Reading the interface between a minibinder and a bacterial peroxiredoxin

The target is a bacterial peroxiredoxin, possibly a single domain of the protein, with this sequence: MWSEEFDSKILYVQTHGVDDPGRSATPFFLAASAAAMDSEVMIYFTMYGPTLLQREVVDKIGPKGDRGQPLRHFIDQATTLGVRLLVCQPSLDLNDLELDSLIDGVEMIGGAAFNDLAINADAVISF

Its binding site combines a largely nonpolar helical surface with neighboring loops and strands. The starting binder is a 65-residue design with three helices: GEEEVQRLIREGVELAVAALLNVNSESHEDLVRRFEAVIRRAMEVLDEDAYWEFQTEVFDGILAS

A model of the two together, with the target as the first chain:
Amino acid sequence: MWSEEFDSKILYVQTHGVDDPGRSATPFFLAASAAAMDSEVMIYFTMYGPTLLQREVVDKIGPKGDRGQPLRHFIDQATTLGVRLLVCQPSLDLNDLELDSLIDGVEMIGGAAFNDLAINADAVISF
Amino acid sequence: GEEEVQRLIREGVELAVAALLNVNSESHEDLVRRFEAVIRRAMEVLDEDAYWEFQTEVFDGILAS
């Protein structure tokens, strides 16, 4: 549910997860950047996307060298700025995940709620 | 290379900061589009570690502004 206090509303749809770890930070980076620019931002994780939100994963994905920060850094930046992280039950089932195995603050929504968010967003961008 | 990463970081930060300073201007949408284009270019041309560095440094630059 979008608020009316923001100039723009951006919905990111994250479909890749641990299957493409090298680019996994991008939706969080973009979401945090948009939130810093005063947009209302949500990321909807479907398909493999929820695999990125596992407590055991977020500290392990990152640069191989010493330049840059791991995935958890970008997730924390996004959530600190108010970005909401949303998942669907079918994608958790697809990956044999339970909501309580994910980091704190992740919300479950159904398809009707997702469609309503997408219809009322100013932009929908998928990864 | 390292020169390319630093150029992309600088360009990204400059465009994001400009967009923030012009949120109520006709130029805002164009600045946001150009910022997004820098991101897409970085995804295309930087290797994995350079791209992680780019994302880290651009966001840090935005916050420092």

Every structure and effect on binding described here comes from computational prediction, so each is a plausible guess rather than a measurement.

On the target, one helix presents Thr26, Phe29, Leu30, Ser33 and Met37, with Gly22 and Arg23 just before it. Nearby lie Phe74 and a loop running from Ile61 through Gln69, which carries the positively charged Lys64 and Arg67. The target's strands contribute Ser8, Ile10, Ile125 and Phe127. Each trial mutates the best binder so far, called the template, and is judged against it.

What does V58A, in the binder's third helix, do? It is predicted to be tolerated. Val58 rests against the target's Phe29, and alanine still reaches that ring, so the extra methyl groups of valine seem to add little. With no clear gain, the starting design remains the template.

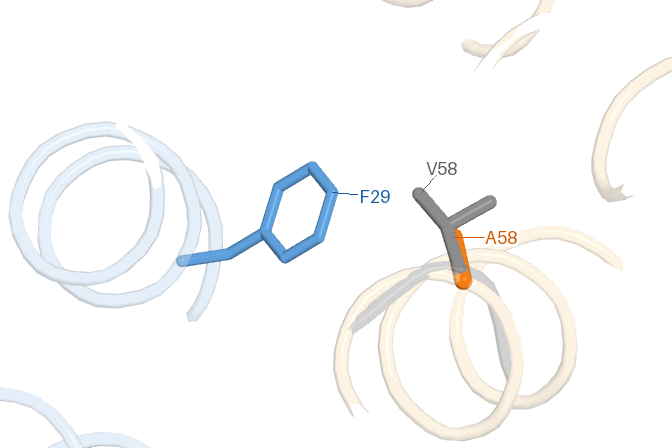
V58A beside the target's Phe29, with the old side chain in gray, the new one in orange and target residues in blue. Dashes in these pictures mark polar contacts in a single prediction; the text counts only contacts that most of the models share.

How does the charge reversal E53R fare in the same helix? Predicted binding is about the same, and the template stays. The binder's Glu53 forms a salt bridge with the target's Arg67. Arginine still lies against that residue, but now brings like charges together. Because this costs so little, the salt bridge is probably a minor contributor, as is common where water can screen flexible charged side chains.

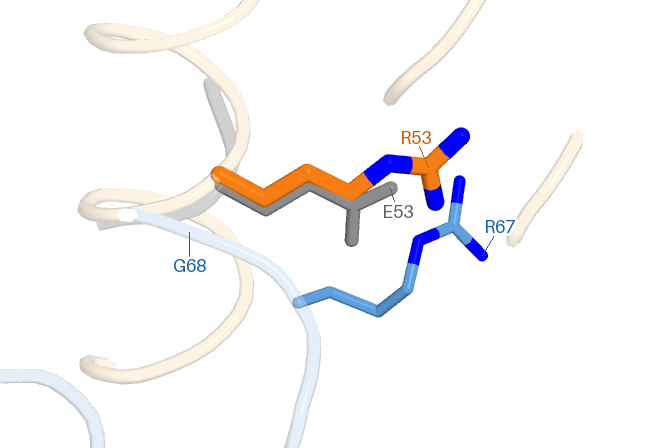
E53R with the target's Arg67 and Gly68.

What happens with W52H, also in the third helix? The variant is a far poorer predicted binder and is set aside. The binder's Trp52 nestles among the target's Ala25, Ile61, Gly62, Pro63, Gln69, Pro70, Leu71 and Phe74, and hydrogen-bonds to the backbone of its Gly22. With histidine, the binder cannot be placed reliably. The smaller, more polar ring presumably fails to fill this pocket.

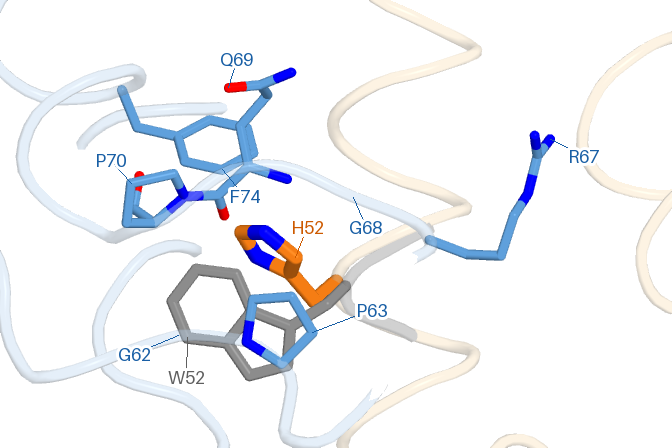
W52H overlaid on the template's pose, with target residues including Gly62, Pro63, Pro70 and Phe74.

What is the effect of M43D in the second helix? It is predicted to be strongly advantageous, and this variant becomes the template. The binder's Met43 uses its backbone to hydrogen-bond to the target's Arg23, whereas aspartate lies against that arginine and forms a salt bridge.

The whole binder also shifts. Its Leu20 gains contact with the target's Ser33 and Ala34, and its Leu21 with the target's Met37. Meanwhile its Phe35 leaves the target's Ser33 and Met37, and its Ile39 leaves the target's Leu30. The gain could come from the charge pairing, the new seating or both.

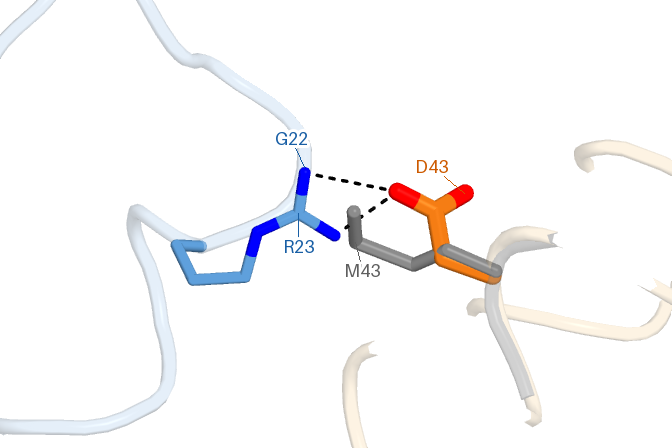
M43D near the target's Gly22 and Arg23, with the old binder superimposed on the new pose.

How does F35L+D49L compare with this template? The pair is predicted to be severely damaging and is dropped. In the second helix, the binder's Phe35 now lies against the target's Thr26, Phe29 and Leu30. In the third, its Asp49 touches the target's Pro63 and Lys64 and hydrogen-bonds to that loop's backbone at Lys64 and Gly65. The variant has no dependable pose to inspect. Leucine offers neither an aromatic face nor side-chain hydrogen bonds, so either mutation could be responsible.

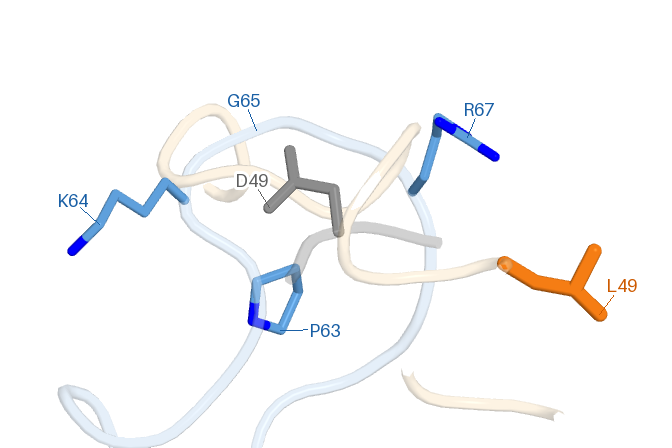
D49L overlaid on the template's pose, beside the target's Pro63, Lys64, Gly65 and Arg67.

What about W52Y, which exchanges one aromatic side chain for another? The result is a much poorer predicted binder, so tryptophan stays. In the template, Trp52 fits against the target's Ala25, Ile61, Gly62, Pro63 and Phe74, but with tyrosine the binder's placement becomes uncertain. Taken with the histidine result, this suggests that aromatic character is not enough and that the pocket needs the size and shape of tryptophan's fused rings.

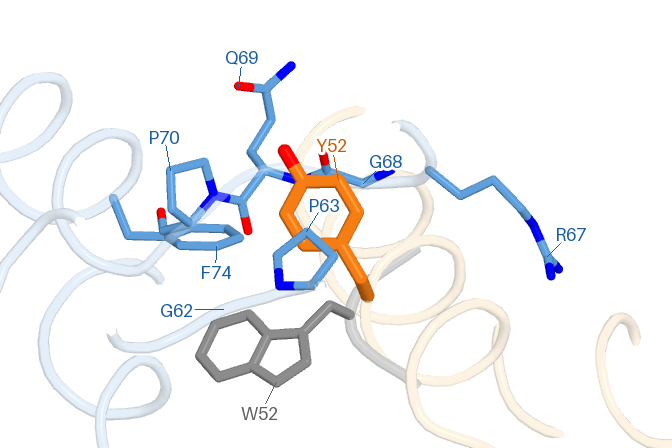
W52Y overlaid on the template's pose, with target residues including Gly62, Pro63 and Phe74.

Where does A50V, in the third helix, lead? It is predicted to be highly damaging and is not kept. The binder's Ala50 only grazes the target's Arg67, and valine makes no consistent contact. Yet the binder moves: its Leu20 loses the target's Ser33 and Ala34, and its Leu21 loses the target's Met37. Its Ala16, Val23 and Phe35 instead meet the target's Met37, Asp38 and Ser33, respectively. Local contacts do not explain the result, though valine's branched side chain suits a helix less well than alanine and may disturb the binder's shape.

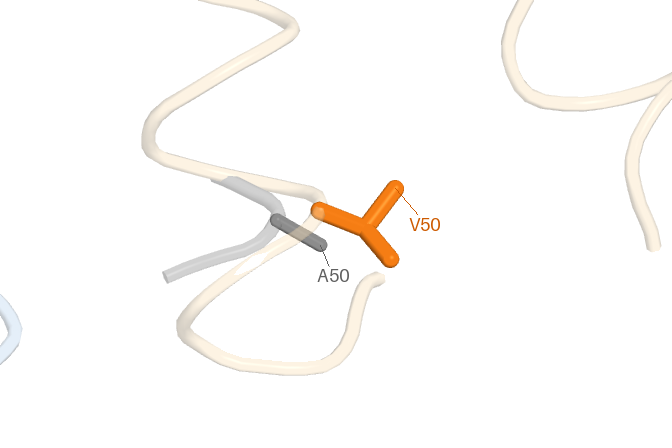
A50V with the old binder superimposed on the new pose and no target residue near enough to draw.

What follows from A16L+R40D, in the first and second helices? This variant is a poorer predicted binder, leaving the template unchanged. The binder's Ala16 scarcely reaches the target's Leu30, while leucine meets the target's Phe29, Leu30 and Ser33. At binder position 40, aspartate replaces a like-charge encounter with the target's Arg23 by a salt bridge.

Both changes look attractive locally, but the binder's Asp43 loses its own bridge to that arginine, and its Phe35 loses the target's Thr26. The new contacts may be displacing existing ones, although the trial cannot separate the two mutations.

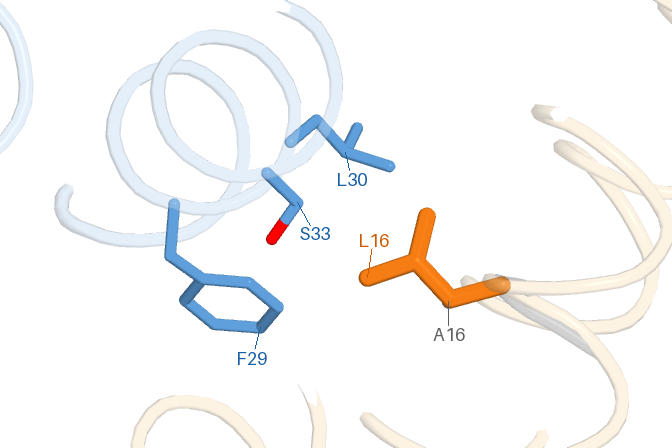
A16L beside the target's Phe29, Leu30 and Ser33.

How does the binder respond to L21R+N24K, in the first helix and the loop after it? It becomes a far better predicted binder, and both mutations enter the template. Arg21 lies against the target's Met37, as leucine did. The binder's Asn24 touches the target's Asp122; lysine keeps that contact, reaches the target's Ser8 and hydrogen-bonds to the backbone of its Asp7. The binder's Leu20 and Val23 also gain the target's Leu30 and Ser8, respectively, though its Phe35 loses the target's Thr26.

Long, positive side chains plausibly suit this acidic edge of the site. Lys24 has the more visible new contacts, but neither mutation is tested alone.

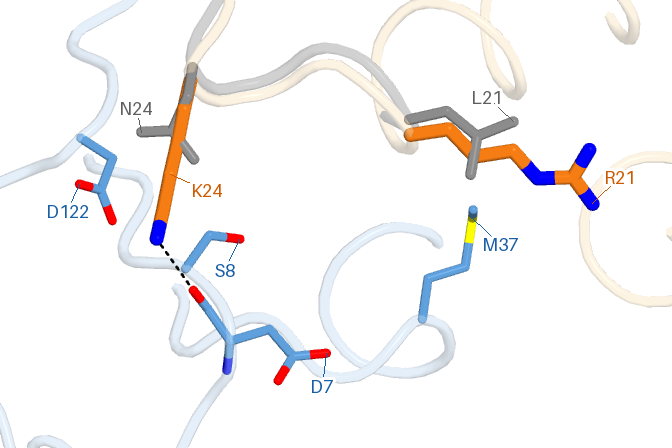
L21R+N24K with the target's Asp7, Ser8, Met37 and Asp122.

What does V23L do in that same binder loop? It is predicted to be damaging, and valine is retained. Val23 touches the target's Ser8 and Ile10, while leucine keeps only Ile10. The binder's Leu20 also loses the target's Leu30, although its Ile62 gains the target's Phe29. The compact valine seems to fit this strand surface better than a longer side chain.

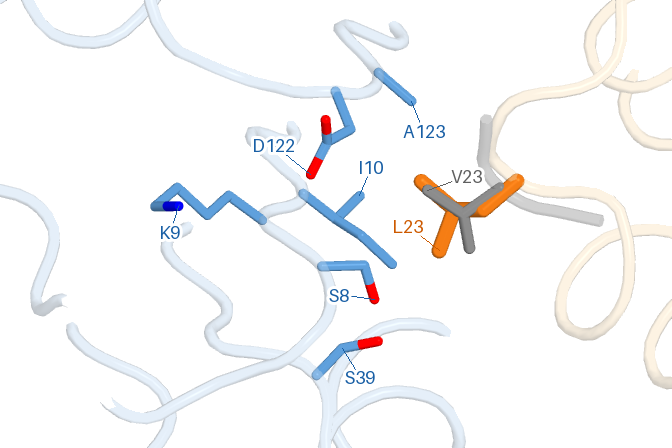
V23L with target residues including Ser8, Ile10 and Asp122.

What comes of E36F+R40L in the second helix? Together they give a poorer predicted binder, and neither is kept. The binder's Glu36 rests on the target's Phe127, and phenylalanine extends that contact to the target's Ile125. Leucine at position 40 removes the like charge near the target's Arg23 but hardly touches it. Neighboring contacts rearrange: the binder's His28 and Glu29 lose the target's Ile125, and its Val32 moves there from the target's Phe127. This reshuffling may outweigh the added nonpolar contact, with each mutation's share unknown.

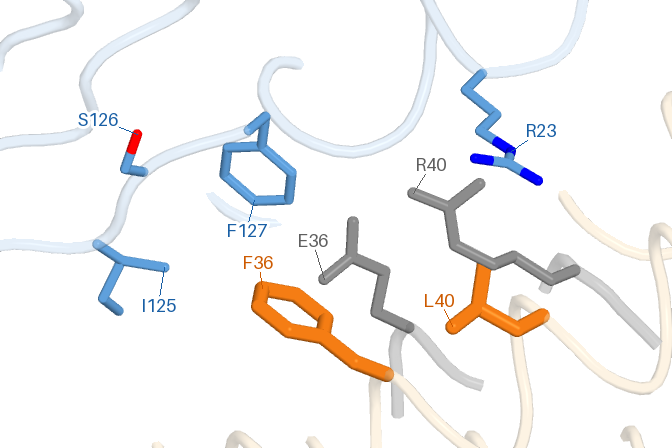
E36F+R40L with the target's Arg23, Ile125, Ser126 and Phe127.

How does L20W+W52N turn out? The combination is predicted to be very damaging and is discarded. In the first helix, Trp20 keeps leucine's contacts with the target's Leu30, Ser33, Ala34 and Met37 and adds a hydrogen bond to its Tyr12. The binder's Asn52, however, gives up the tryptophan pocket and merely brushes the target's Gly68 and Gln69. The earlier mutations at position 52 make W52N the likelier cause, while the effect of L20W alone remains unknown.

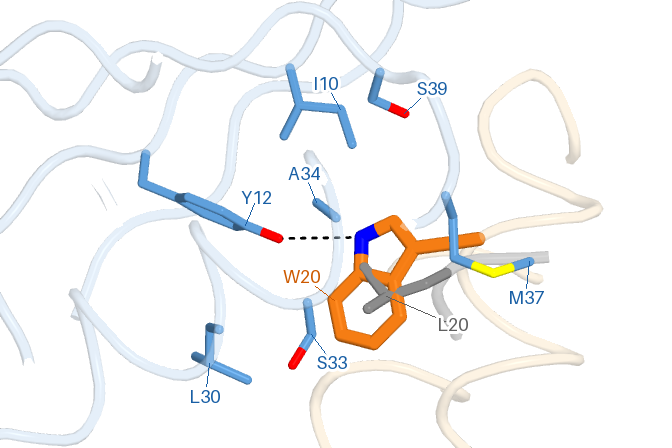
L20W with target residues including Tyr12, Leu30, Ser33 and Met37.

What is the result of D49Q in the third helix? The mutation is predicted to be damaging, so Asp49 stays. Aspartate sits against the target's Pro63 and Lys64 and hydrogen-bonds to the backbone of its Lys64 and Gly65. Glutamine bonds to the target's backbone at Gly65 and Arg67 instead and loses the packing. The binder's Glu48 also loses its salt bridge to the target's Lys64. A short, negative side chain probably matches this loop best, which also fits the earlier result for the pair containing D49L.

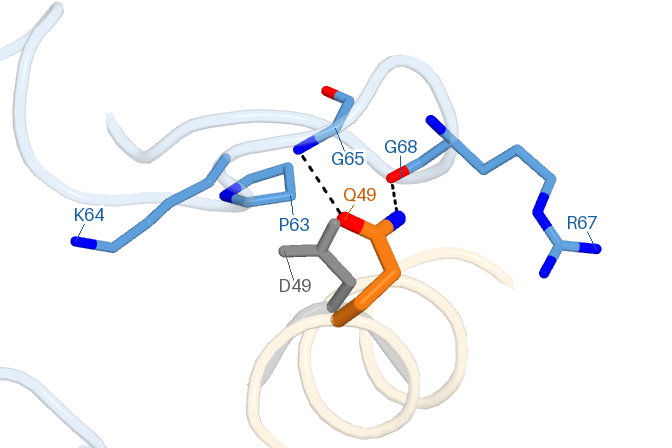
D49Q beside the target's Pro63, Lys64, Gly65 and Arg67.

What happens when L20G removes a side chain from the first helix? The change is predicted to be advantageous and joins the template. Leu20 lies against the target's Leu30, Ser33, Ala34 and Met37, whereas glycine only skims that helix. Elsewhere, the backbone of the binder's Ala16 gains a hydrogen bond to the target's Ser33, and the binder's His28 and Val32 reach the target's Ile10 and Leu30, respectively. Removing bulk may let the surrounding surfaces settle closer, outweighing losses that include the salt bridge from the binder's Glu48 to the target's Lys64.

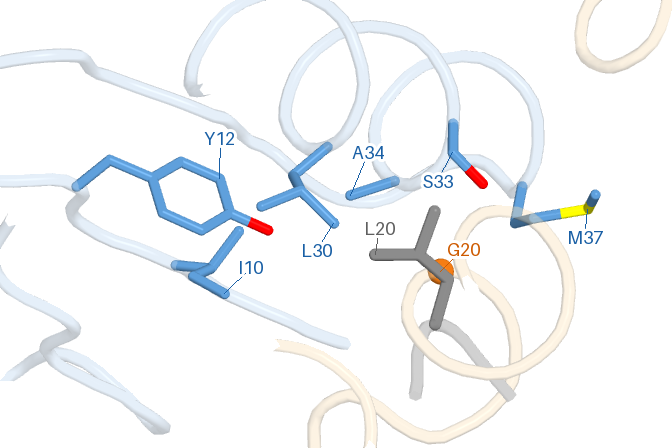
L20G with target residues including Leu30, Ser33, Ala34 and Met37.

What does D43M, a return to the starting residue, do in this setting? It is predicted to be tolerated, and the template keeps Asp43. Methionine gives up the salt bridge to the target's Arg23 but lies against both that residue and the adjacent Gly22. Given the large earlier gain from M43D, the value of aspartate seems to depend on context. Perhaps the mutations added since then now maintain the binder's seating without it.

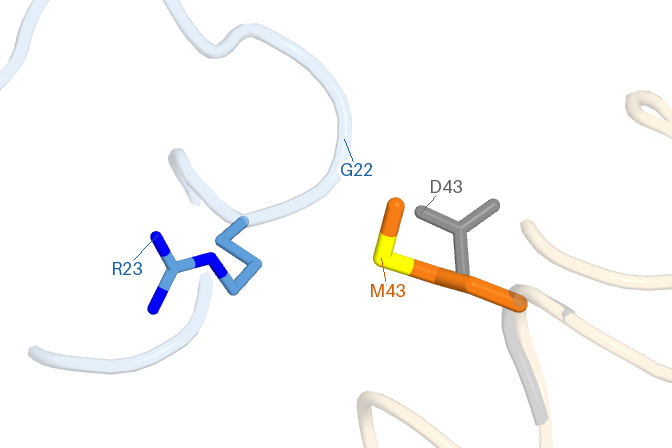
D43M beside the target's Gly22 and Arg23.

And how does D43Q fare at the same position? Predicted binding is essentially unchanged, as is the template. Glutamine loses the salt bridge and makes only glancing contact with the target's Gly22 and Arg23. This supports the inference that, in this template, neither charge nor close packing at position 43 is essential.

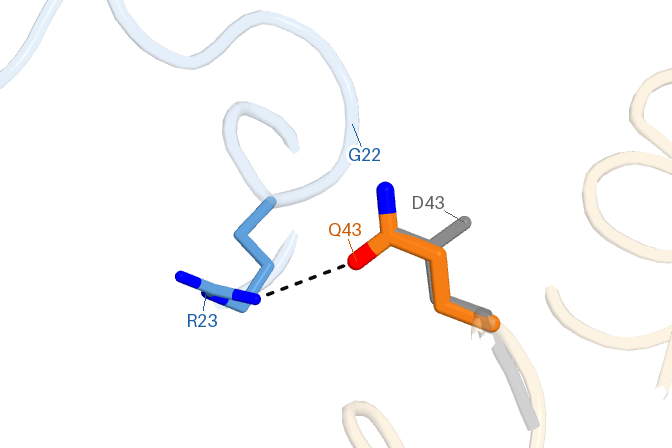
D43Q beside the target's Gly22 and Arg23.

What effect does T56Q have in the third helix? The variant is neither a better nor a poorer predicted binder, and threonine stays. Thr56 touches the target's Gln69 and hydrogen-bonds to its backbone. Glutamine loses that bond but rests against the target's Gly68 and Gln69, while the binder's Gln55 gains the target's Phe74. These exchanges may roughly cancel.

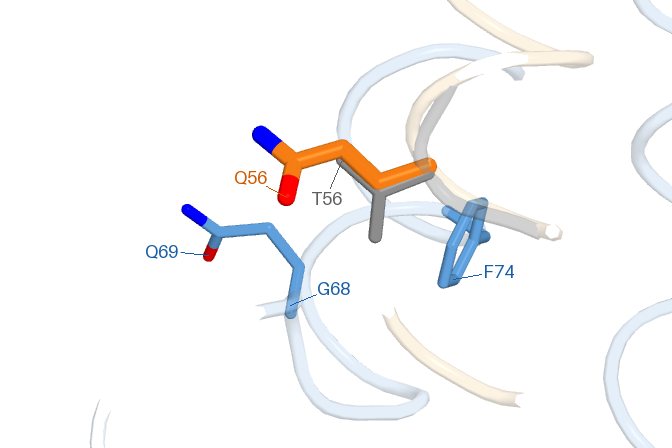
T56Q with the target's Gly68, Gln69 and Phe74.

The best design overall carries L20G+L21R+N24K+M43D. It is a far better predicted binder than the start, with a confidently modelled interface, and its sequence is: GEEEVQRLIREGVELAVAAGRNVKSESHEDLVRRFEAVIRRADEVLDEDAYWEFQTEVFDGILAS

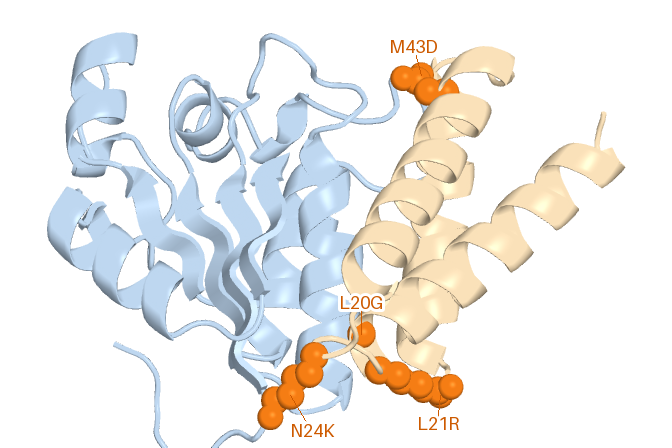
The final complex, with the target in pale blue, the binder in pale orange and side chains that differ from the start as orange spheres.

Against this target, the predictions most clearly favor tryptophan at binder position 52, in the pocket lined by the target's Ala25, Ile61, Gly62, Pro63 and Phe74. They also favor aspartate at 49, bonded to the target's backbone at Lys64 and Gly65, and alanine at 50. The binder's Phe35, Phe59 and Ile62 cover the nonpolar surface around the target's Phe29, though no trial isolates their contributions.

Across the site, the predictions favor glycine over leucine at binder position 20, a compact valine at 23, and the long, positive pair Arg21 and Lys24 near the target's Met37, Asp7 and Asp122. Aspartate at 43 suits the target's Arg23, although methionine and glutamine do about as well once the other mutations are present. Binder positions 53, 56 and 58 also accept the alternatives tried.

The predictions disfavor smaller rings at binder position 52, glutamine at 49, valine at 50 and leucine at 23. They also disfavor A16L+R40D and E36F+R40L, which add appealing local contacts while displacing ones the binder already makes.